A nanobody against a heavy metal sensor histidine kinase

The surface this nanobody covers spans helices, strands and loops, with hydrophobic side chains lying among charged ones. It belongs to the heavy metal sensor signal transduction histidine kinase of Thermodesulfovibrio. All structures and outcomes here are computed predictions, untested by experiment.

Target sequence: MKKLIIKWQRLVQNNTTCPRCADTGLEIEKAYIKLKESLKHFNIEVLLEKHELTETEFNKNPLISNLILINDKPLEAWISAETGQSKCCSVCGDEECRTIQFRGNIYEAIPENLIIKASLIAASELIPIDKKSSILTIKNFK

Starting nanobody: QVQLVESGGGLVQVGGSLRLSCVVSGSYPDDSFMGWYRQAPGKRREMVADIVNGKYPLYAGSVKGRFTISRDNAKKTSYLQMNNVKPEDTGVYYCRLLYEDNYWGQGTQVTVSS

Residues are numbered sequentially along each chain, without an antibody numbering scheme. At the start, the binder's CDR3 lies by target Lys60 and Asn61, while CDR2 covers the stretch from Asp72 to Ala77 and reaches Thr83. The framework also takes part, through binder Arg44, Met47 and Lys64. Each variant is made from the running best and compared with it.

What does tryptophan in place of Phe33 do in the binder's CDR1?

Result: The mutation is predicted to stabilize the complex greatly, and this variant becomes the running best. Phenylalanine only grazes target Asn61 and Ile64, whereas tryptophan rests against Ile64 and Leu67. Its larger ring system probably reaches hydrophobic surface that the smaller ring leaves poorly covered.

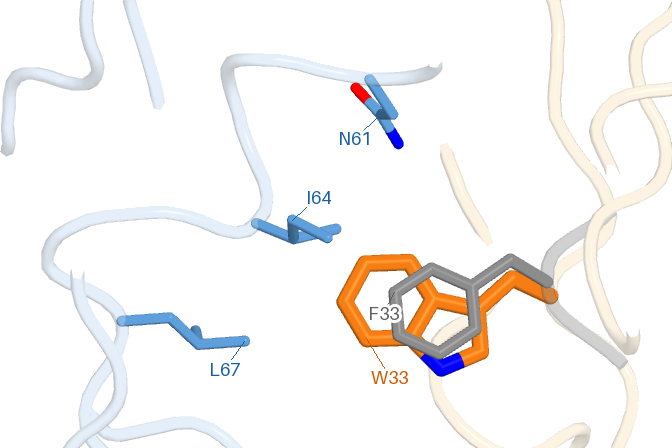
Tryptophan (orange) in place of Phe33 (gray), with target Asn61, Ile64 and Leu67 (blue). Dashes in these pictures mark polar contacts in a single prediction; the discussion ignores those that don't recur across predictions.

How does phenylalanine in place of Tyr56 fare in CDR2?

Result: It is predicted to be harmless, with no clear gain, so the running best keeps tyrosine. Both rings lie against target Asp72, Lys73 and Pro74, which suggests that the tyrosine hydroxyl adds little.

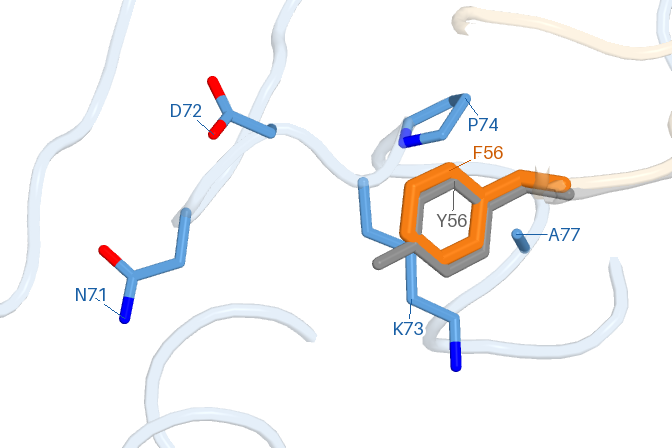
Phenylalanine in place of Tyr56, beside target Asp72, Lys73 and Pro74.

What happens with lysine in place of Leu58, also in CDR2?

Result: This mutation is predicted to be harmful and is dropped. Leucine sits against target Pro74, Glu76 and Ala77. With lysine, the nanobody adopts a different pose, in which the new residue hydrogen bonds to the target backbone at Cys88, Cys89 and Gly93 and also contacts Ser90. Those bonds apparently do not make up for the original fit.

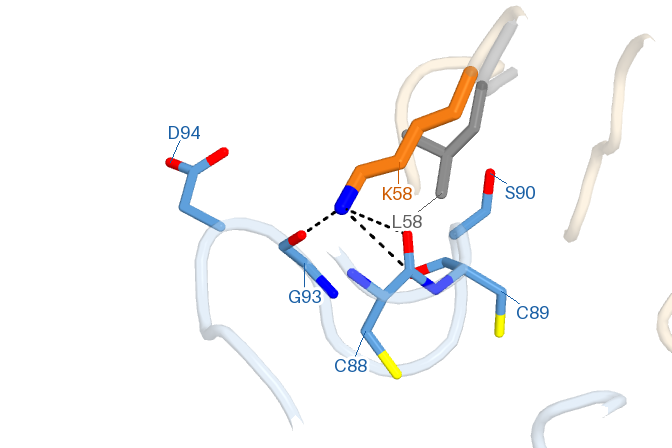
Lysine in place of Leu58, with the old binder laid onto the new pose near target Cys88, Cys89, Ser90 and Gly93.

What is the effect of methionine in place of Trp33?

Result: Methionine is predicted to destabilize the complex, so tryptophan stays. Contact with target Ile64 survives, but that with Leu67 is lost. Despite gains elsewhere, including binder Leu98 meeting target Lys60, a slender, flexible chain seems a poor substitute for the broad ring.

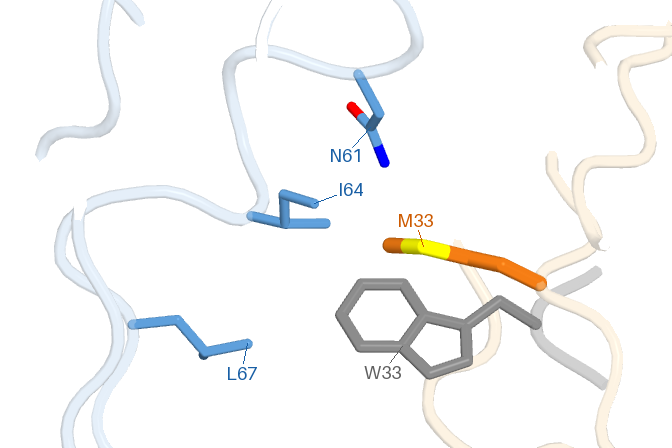
Methionine in place of Trp33, with target Asn61, Ile64 and Leu67.

How does the complex respond to alanine in place of Leu58?

Result: The change is predicted to be very harmful and is not kept. Alanine loses leucine's contacts with target Pro74, Glu76 and Ala77 and merely brushes Thr83. Being nonpolar appears insufficient here without the length to reach that patch.

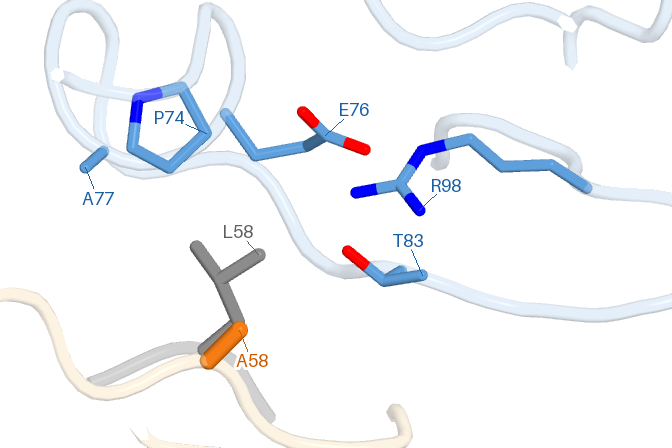
Alanine in place of Leu58, near target Pro74, Glu76, Ala77 and Thr83.

What comes of arginine in place of Leu58 together with valine in place of Tyr59?

Result: The pair is predicted to destabilize the complex severely, and the running best stands. Before the change, Leu58 covers the patch around target Pro74, and the backbone of Tyr59 hydrogen bonds to that of target Thr83. The variant cannot be placed reliably on the target, so its contacts cannot tell us how the mutations share the blame.

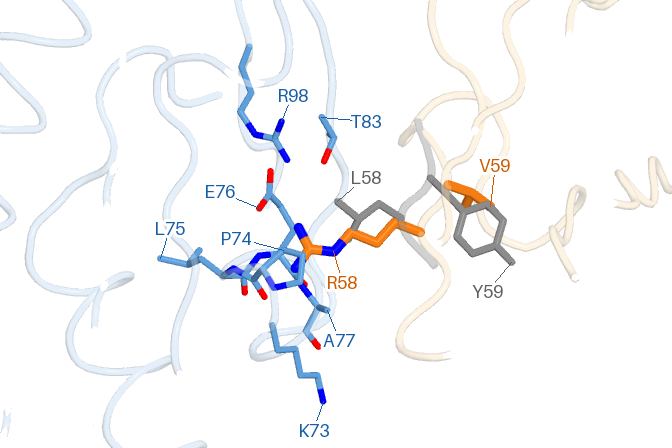
Arginine in place of Leu58 and valine in place of Tyr59, laid onto the earlier pose near target Pro74, Glu76, Ala77 and Thr83.

What about asparagine in place of Tyr59, combined with methionine in place of Arg96 in CDR3?

Result: Together they are predicted to be helpful, and both enter the running best. Position 59 keeps its backbone hydrogen bond with target Thr83, and position 96 remains at the fringe of target Asn61. Binder Lys64 loses a hydrogen bond to the backbone of target Ser80. These contacts do not explain the gain, and this variant alone cannot credit either mutation.

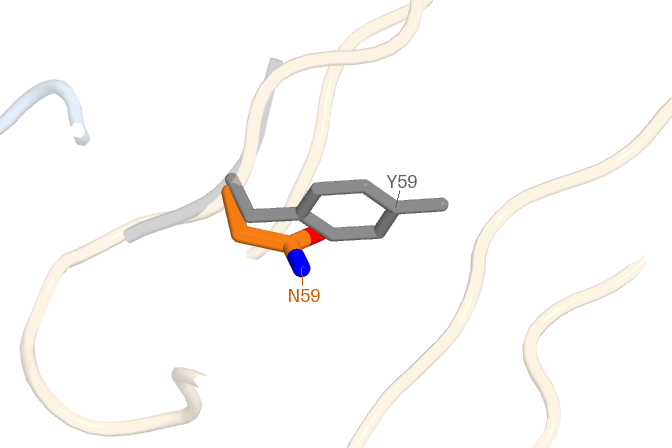
Asparagine in place of Tyr59, with no target residue close enough to be drawn.

How do valine in place of Trp33 and glutamate in place of Tyr56 fare together?

Result: They are predicted to be very harmful, and neither is kept. No dependable pose emerges. Valine may be too short to span target Ile64 and Leu67, and glutamate replaces a ring with a negative charge near target Asp72, but the effects cannot be separated.

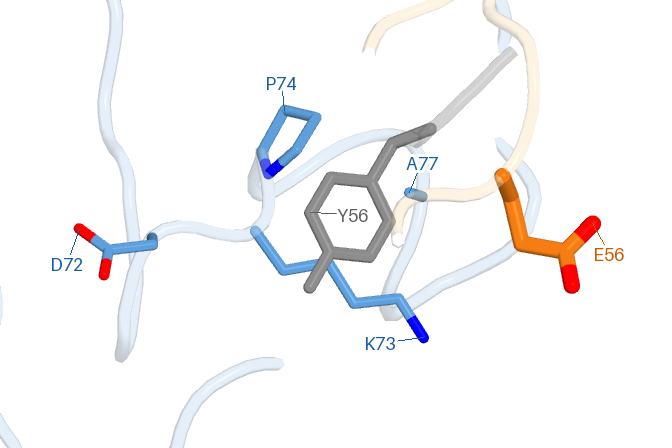
Glutamate in place of Tyr56, laid onto the earlier pose beside target Asp72, Lys73 and Pro74.

What does alanine in place of Asp101 do in CDR3?

Result: It is predicted to destabilize the complex, so aspartate remains. Asp101 forms a salt bridge with target Lys60, while alanine makes no lasting contact with the target. Losing that charge pairing is the likely cost.

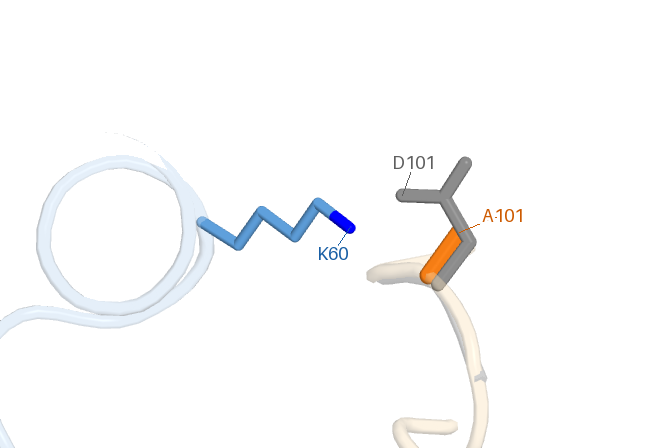
Alanine in place of Asp101, with target Lys60.

What follows from glutamine in place of Leu98 in the same loop?

Result: The swap is predicted to be harmless but no improvement, and the running best is unchanged. Leucine only skims target Asn61 and Ile64, whereas glutamine hydrogen bonds to Asn61. The bond may do little more than repay the cost of taking polar groups out of water.

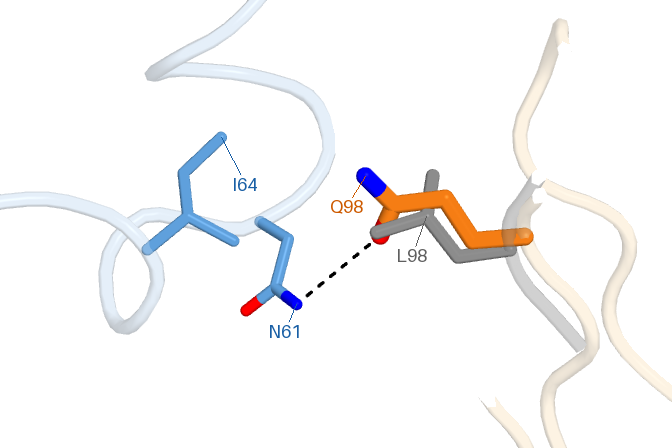
Glutamine in place of Leu98, near target Asn61 and Ile64.

What happens with methionine in place of Leu58 and, in CDR3, isoleucine in place of Glu100?

Result: This combination is predicted to destabilize the complex greatly and is discarded. Methionine meets target Pro74, Glu76 and Ala77 as leucine does. Ile100 makes a backbone hydrogen bond to target Lys60, which Glu100 hardly contacts in the running best. Nothing in these contacts accounts for the loss, and either mutation could be responsible.

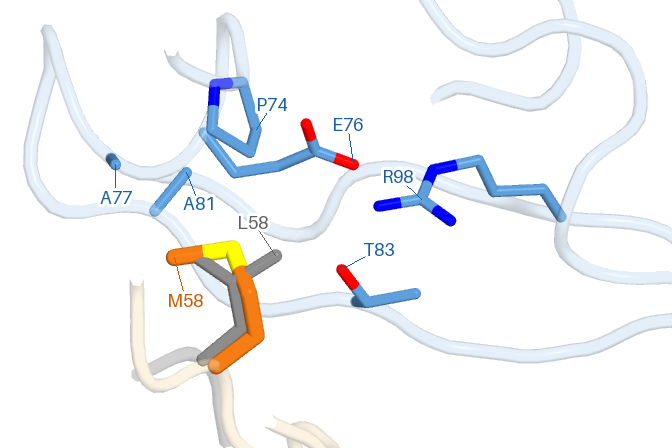
Methionine in place of Leu58, with target Pro74, Glu76 and Ala77.

How does phenylalanine in place of Leu98 affect the complex?

Result: Phenylalanine is predicted to stabilize the complex and joins the running best. Where leucine makes only glancing contact, the ring settles against target Lys60, Asn61 and Ile64, and binder Trp33 now reaches target Leu63 too. The fuller packing seems to outweigh the loss of hydrogen bonds from binder Tyr37 to target Asn61 and from binder Asn53 to the backbone of target Asp72.

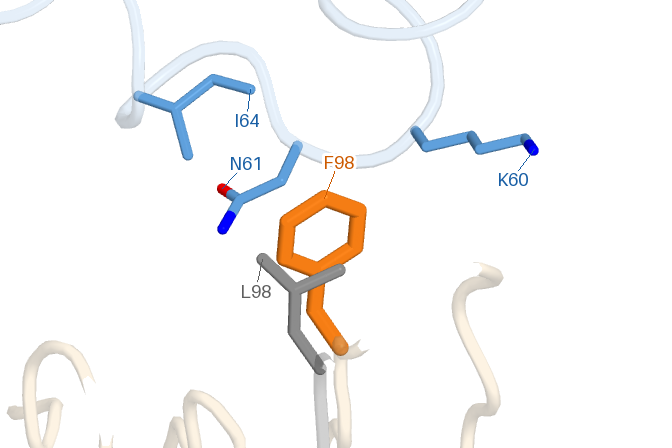
Phenylalanine in place of Leu98, beside target Lys60, Asn61 and Ile64.

What if phenylalanine in place of Trp33 and tyrosine in place of Asn59 restore those starting residues?

Result: The double reversal is predicted to be very harmful and is not adopted. Phe33 retains target Leu67 but gives up Leu63 and Ile64, while position 59 keeps its backbone bond to target Thr83. Some hydrogen bonds return elsewhere, but binder Phe98 loses target Lys60 and Asn61, and binder Arg44 loses its salt bridge to target Glu96. Thinner aromatic packing plausibly contributes, though both mutations may matter.

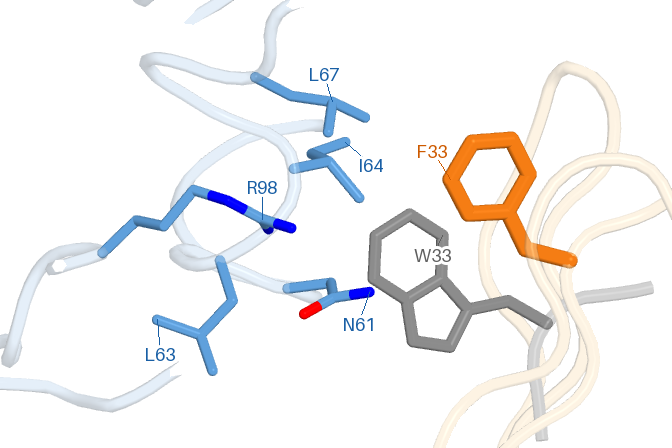
Phenylalanine in place of Trp33, with target Leu63, Ile64 and Leu67.

What is the effect of tryptophan in place of Asn102 in CDR3?

Result: The mutation is predicted to be harmful, so asparagine stays. Asn102 lies against target Lys60 and hydrogen bonds to its backbone. Tryptophan gives up that bond while spreading over Lys60, Asn61 and Ile64. Binder Phe98 loses target Lys60 and binder Trp33 loses target Leu63, suggesting that the added ring competes for surface already covered.

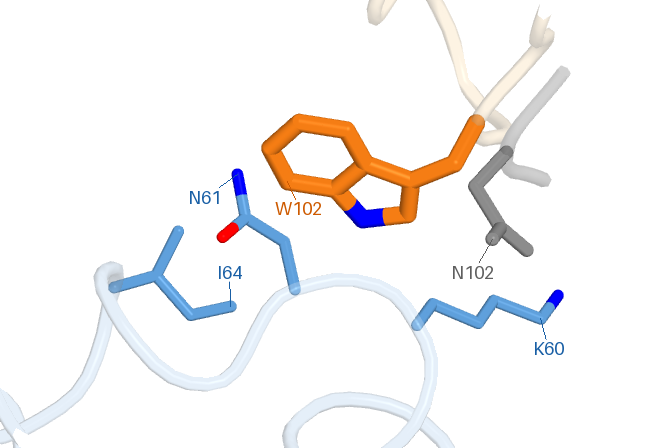
Tryptophan in place of Asn102, near target Lys60, Asn61 and Ile64.

How does lysine in place of Asp101 fare?

Result: Reversing the charge is predicted to destabilize the complex greatly, and the variant is set aside. Asp101 has only slight contact with target Lys60 in this running best, and lysine finds no stable partner. Repulsion from Lys60 may unsettle the region, since the contacts of binder Phe98 with Lys60 and of binder Trp33 with target Leu63 also disappear.

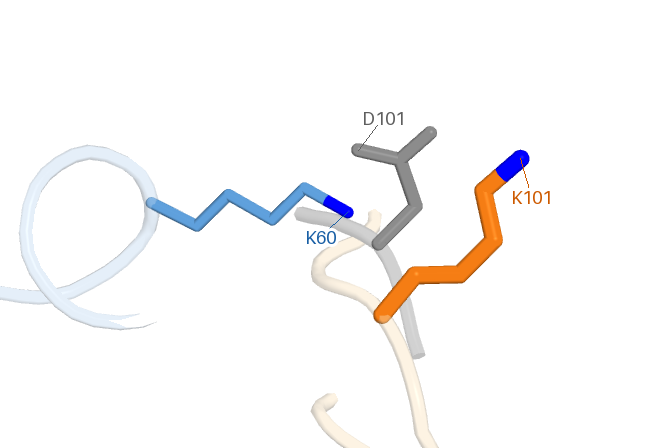
Lysine in place of Asp101, with target Lys60.

What does tyrosine in place of Asn59 do on its own?

Result: It is predicted to be harmful, and Asn59 is retained. The backbone bond with target Thr83 persists, and binder Asn53 and Lys64 even regain hydrogen bonds, so the contacts leave the loss unexplained. This variant does isolate a preference for asparagine over tyrosine. It also suggests that Phe33 added to the larger loss in the double reversal.

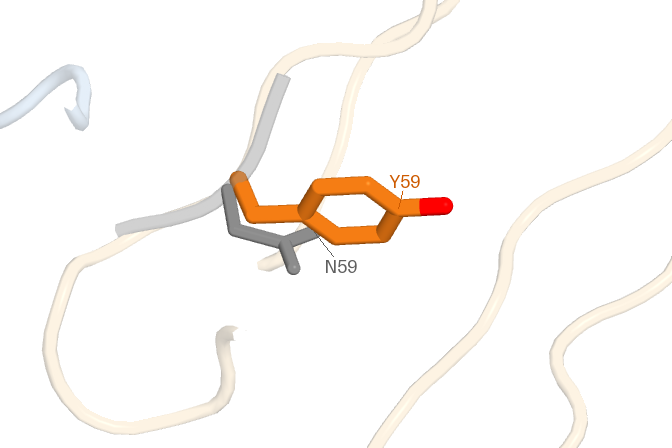
Tyrosine in place of Asn59, with no target residue near enough to be shown.

What comes of asparagine in place of Trp33?

Result: Asparagine is predicted to be very harmful here, and tryptophan is kept. The small polar side chain has no consistent contact with the target, leaving behind Leu63, Ile64 and Leu67. Binder Phe98 and Glu100 also lose contacts with target Lys60, so Trp33 may help seat CDR3.

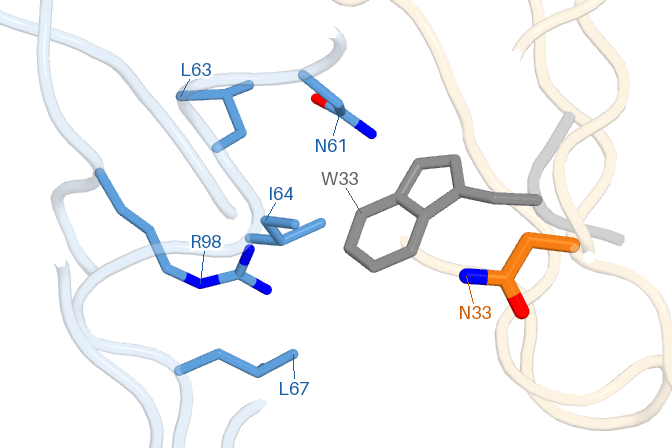
Asparagine in place of Trp33, near target Leu63, Ile64 and Leu67.

What happens with arginine in place of Leu58 as a single mutation?

Result: It is predicted to destabilize the complex severely, so leucine remains. The variant has no reliable pose from which to read contacts. A long, charged side chain probably fits poorly where leucine meets target Pro74, Glu76 and Ala77, despite the negative charge of Glu76.

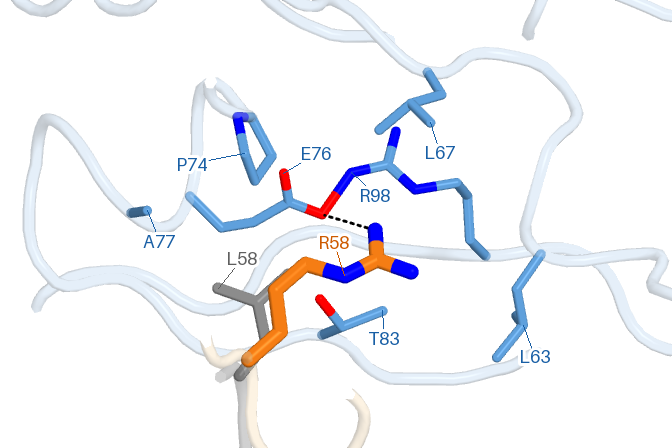
Arginine in place of Leu58, laid onto the earlier pose near target Pro74, Glu76 and Ala77.

The best design overall carries tryptophan in place of Phe33, asparagine in place of Tyr59, methionine in place of Arg96 and phenylalanine in place of Leu98. Its complex is predicted to be far more stable than the starting one, and its interface is modelled with confidence.

Final nanobody: QVQLVESGGGLVQVGGSLRLSCVVSGSYPDDSWMGWYRQAPGKRREMVADIVNGKYPLNAGSVKGRFTISRDNAKKTSYLQMNNVKPEDTGVYYCMLFYEDNYWGQGTQVTVSS

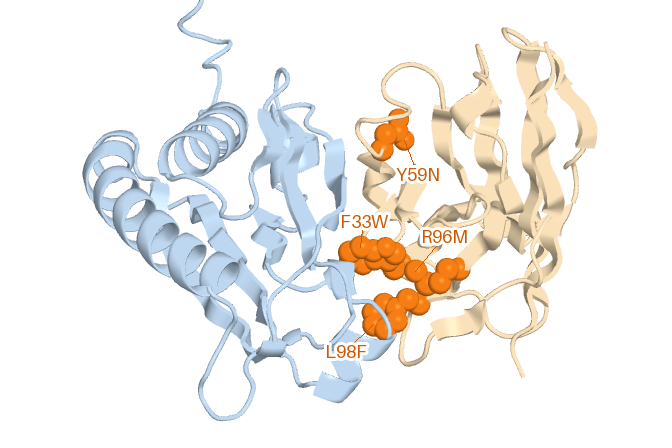
The whole final complex, with the target pale blue, the binder pale orange and the side chains that differ from the start as orange spheres.

Against this target, the predictions favor well-fitted hydrophobic side chains at binder positions 33, 58 and 98: tryptophan at 33 over target Leu63, Ile64 and Leu67, leucine at 58 against Pro74, Glu76 and Ala77, and phenylalanine at 98 beside Lys60, Asn61 and Ile64. Either tyrosine or phenylalanine serves at binder position 56. Near target Lys60, they favor a negative charge at 101 and a hydrogen-bonding asparagine at 102. Position 59 bonds through its backbone yet prefers asparagine to tyrosine, while the contribution of Met96 remains unknown. Framework Arg44, Met47 and Lys64 also contact the target, but no variant tests them.

The predictions argue against smaller side chains at 33, alanine or a positive charge at 58, removing or reversing the charge at 101, and a bulky tryptophan at 102.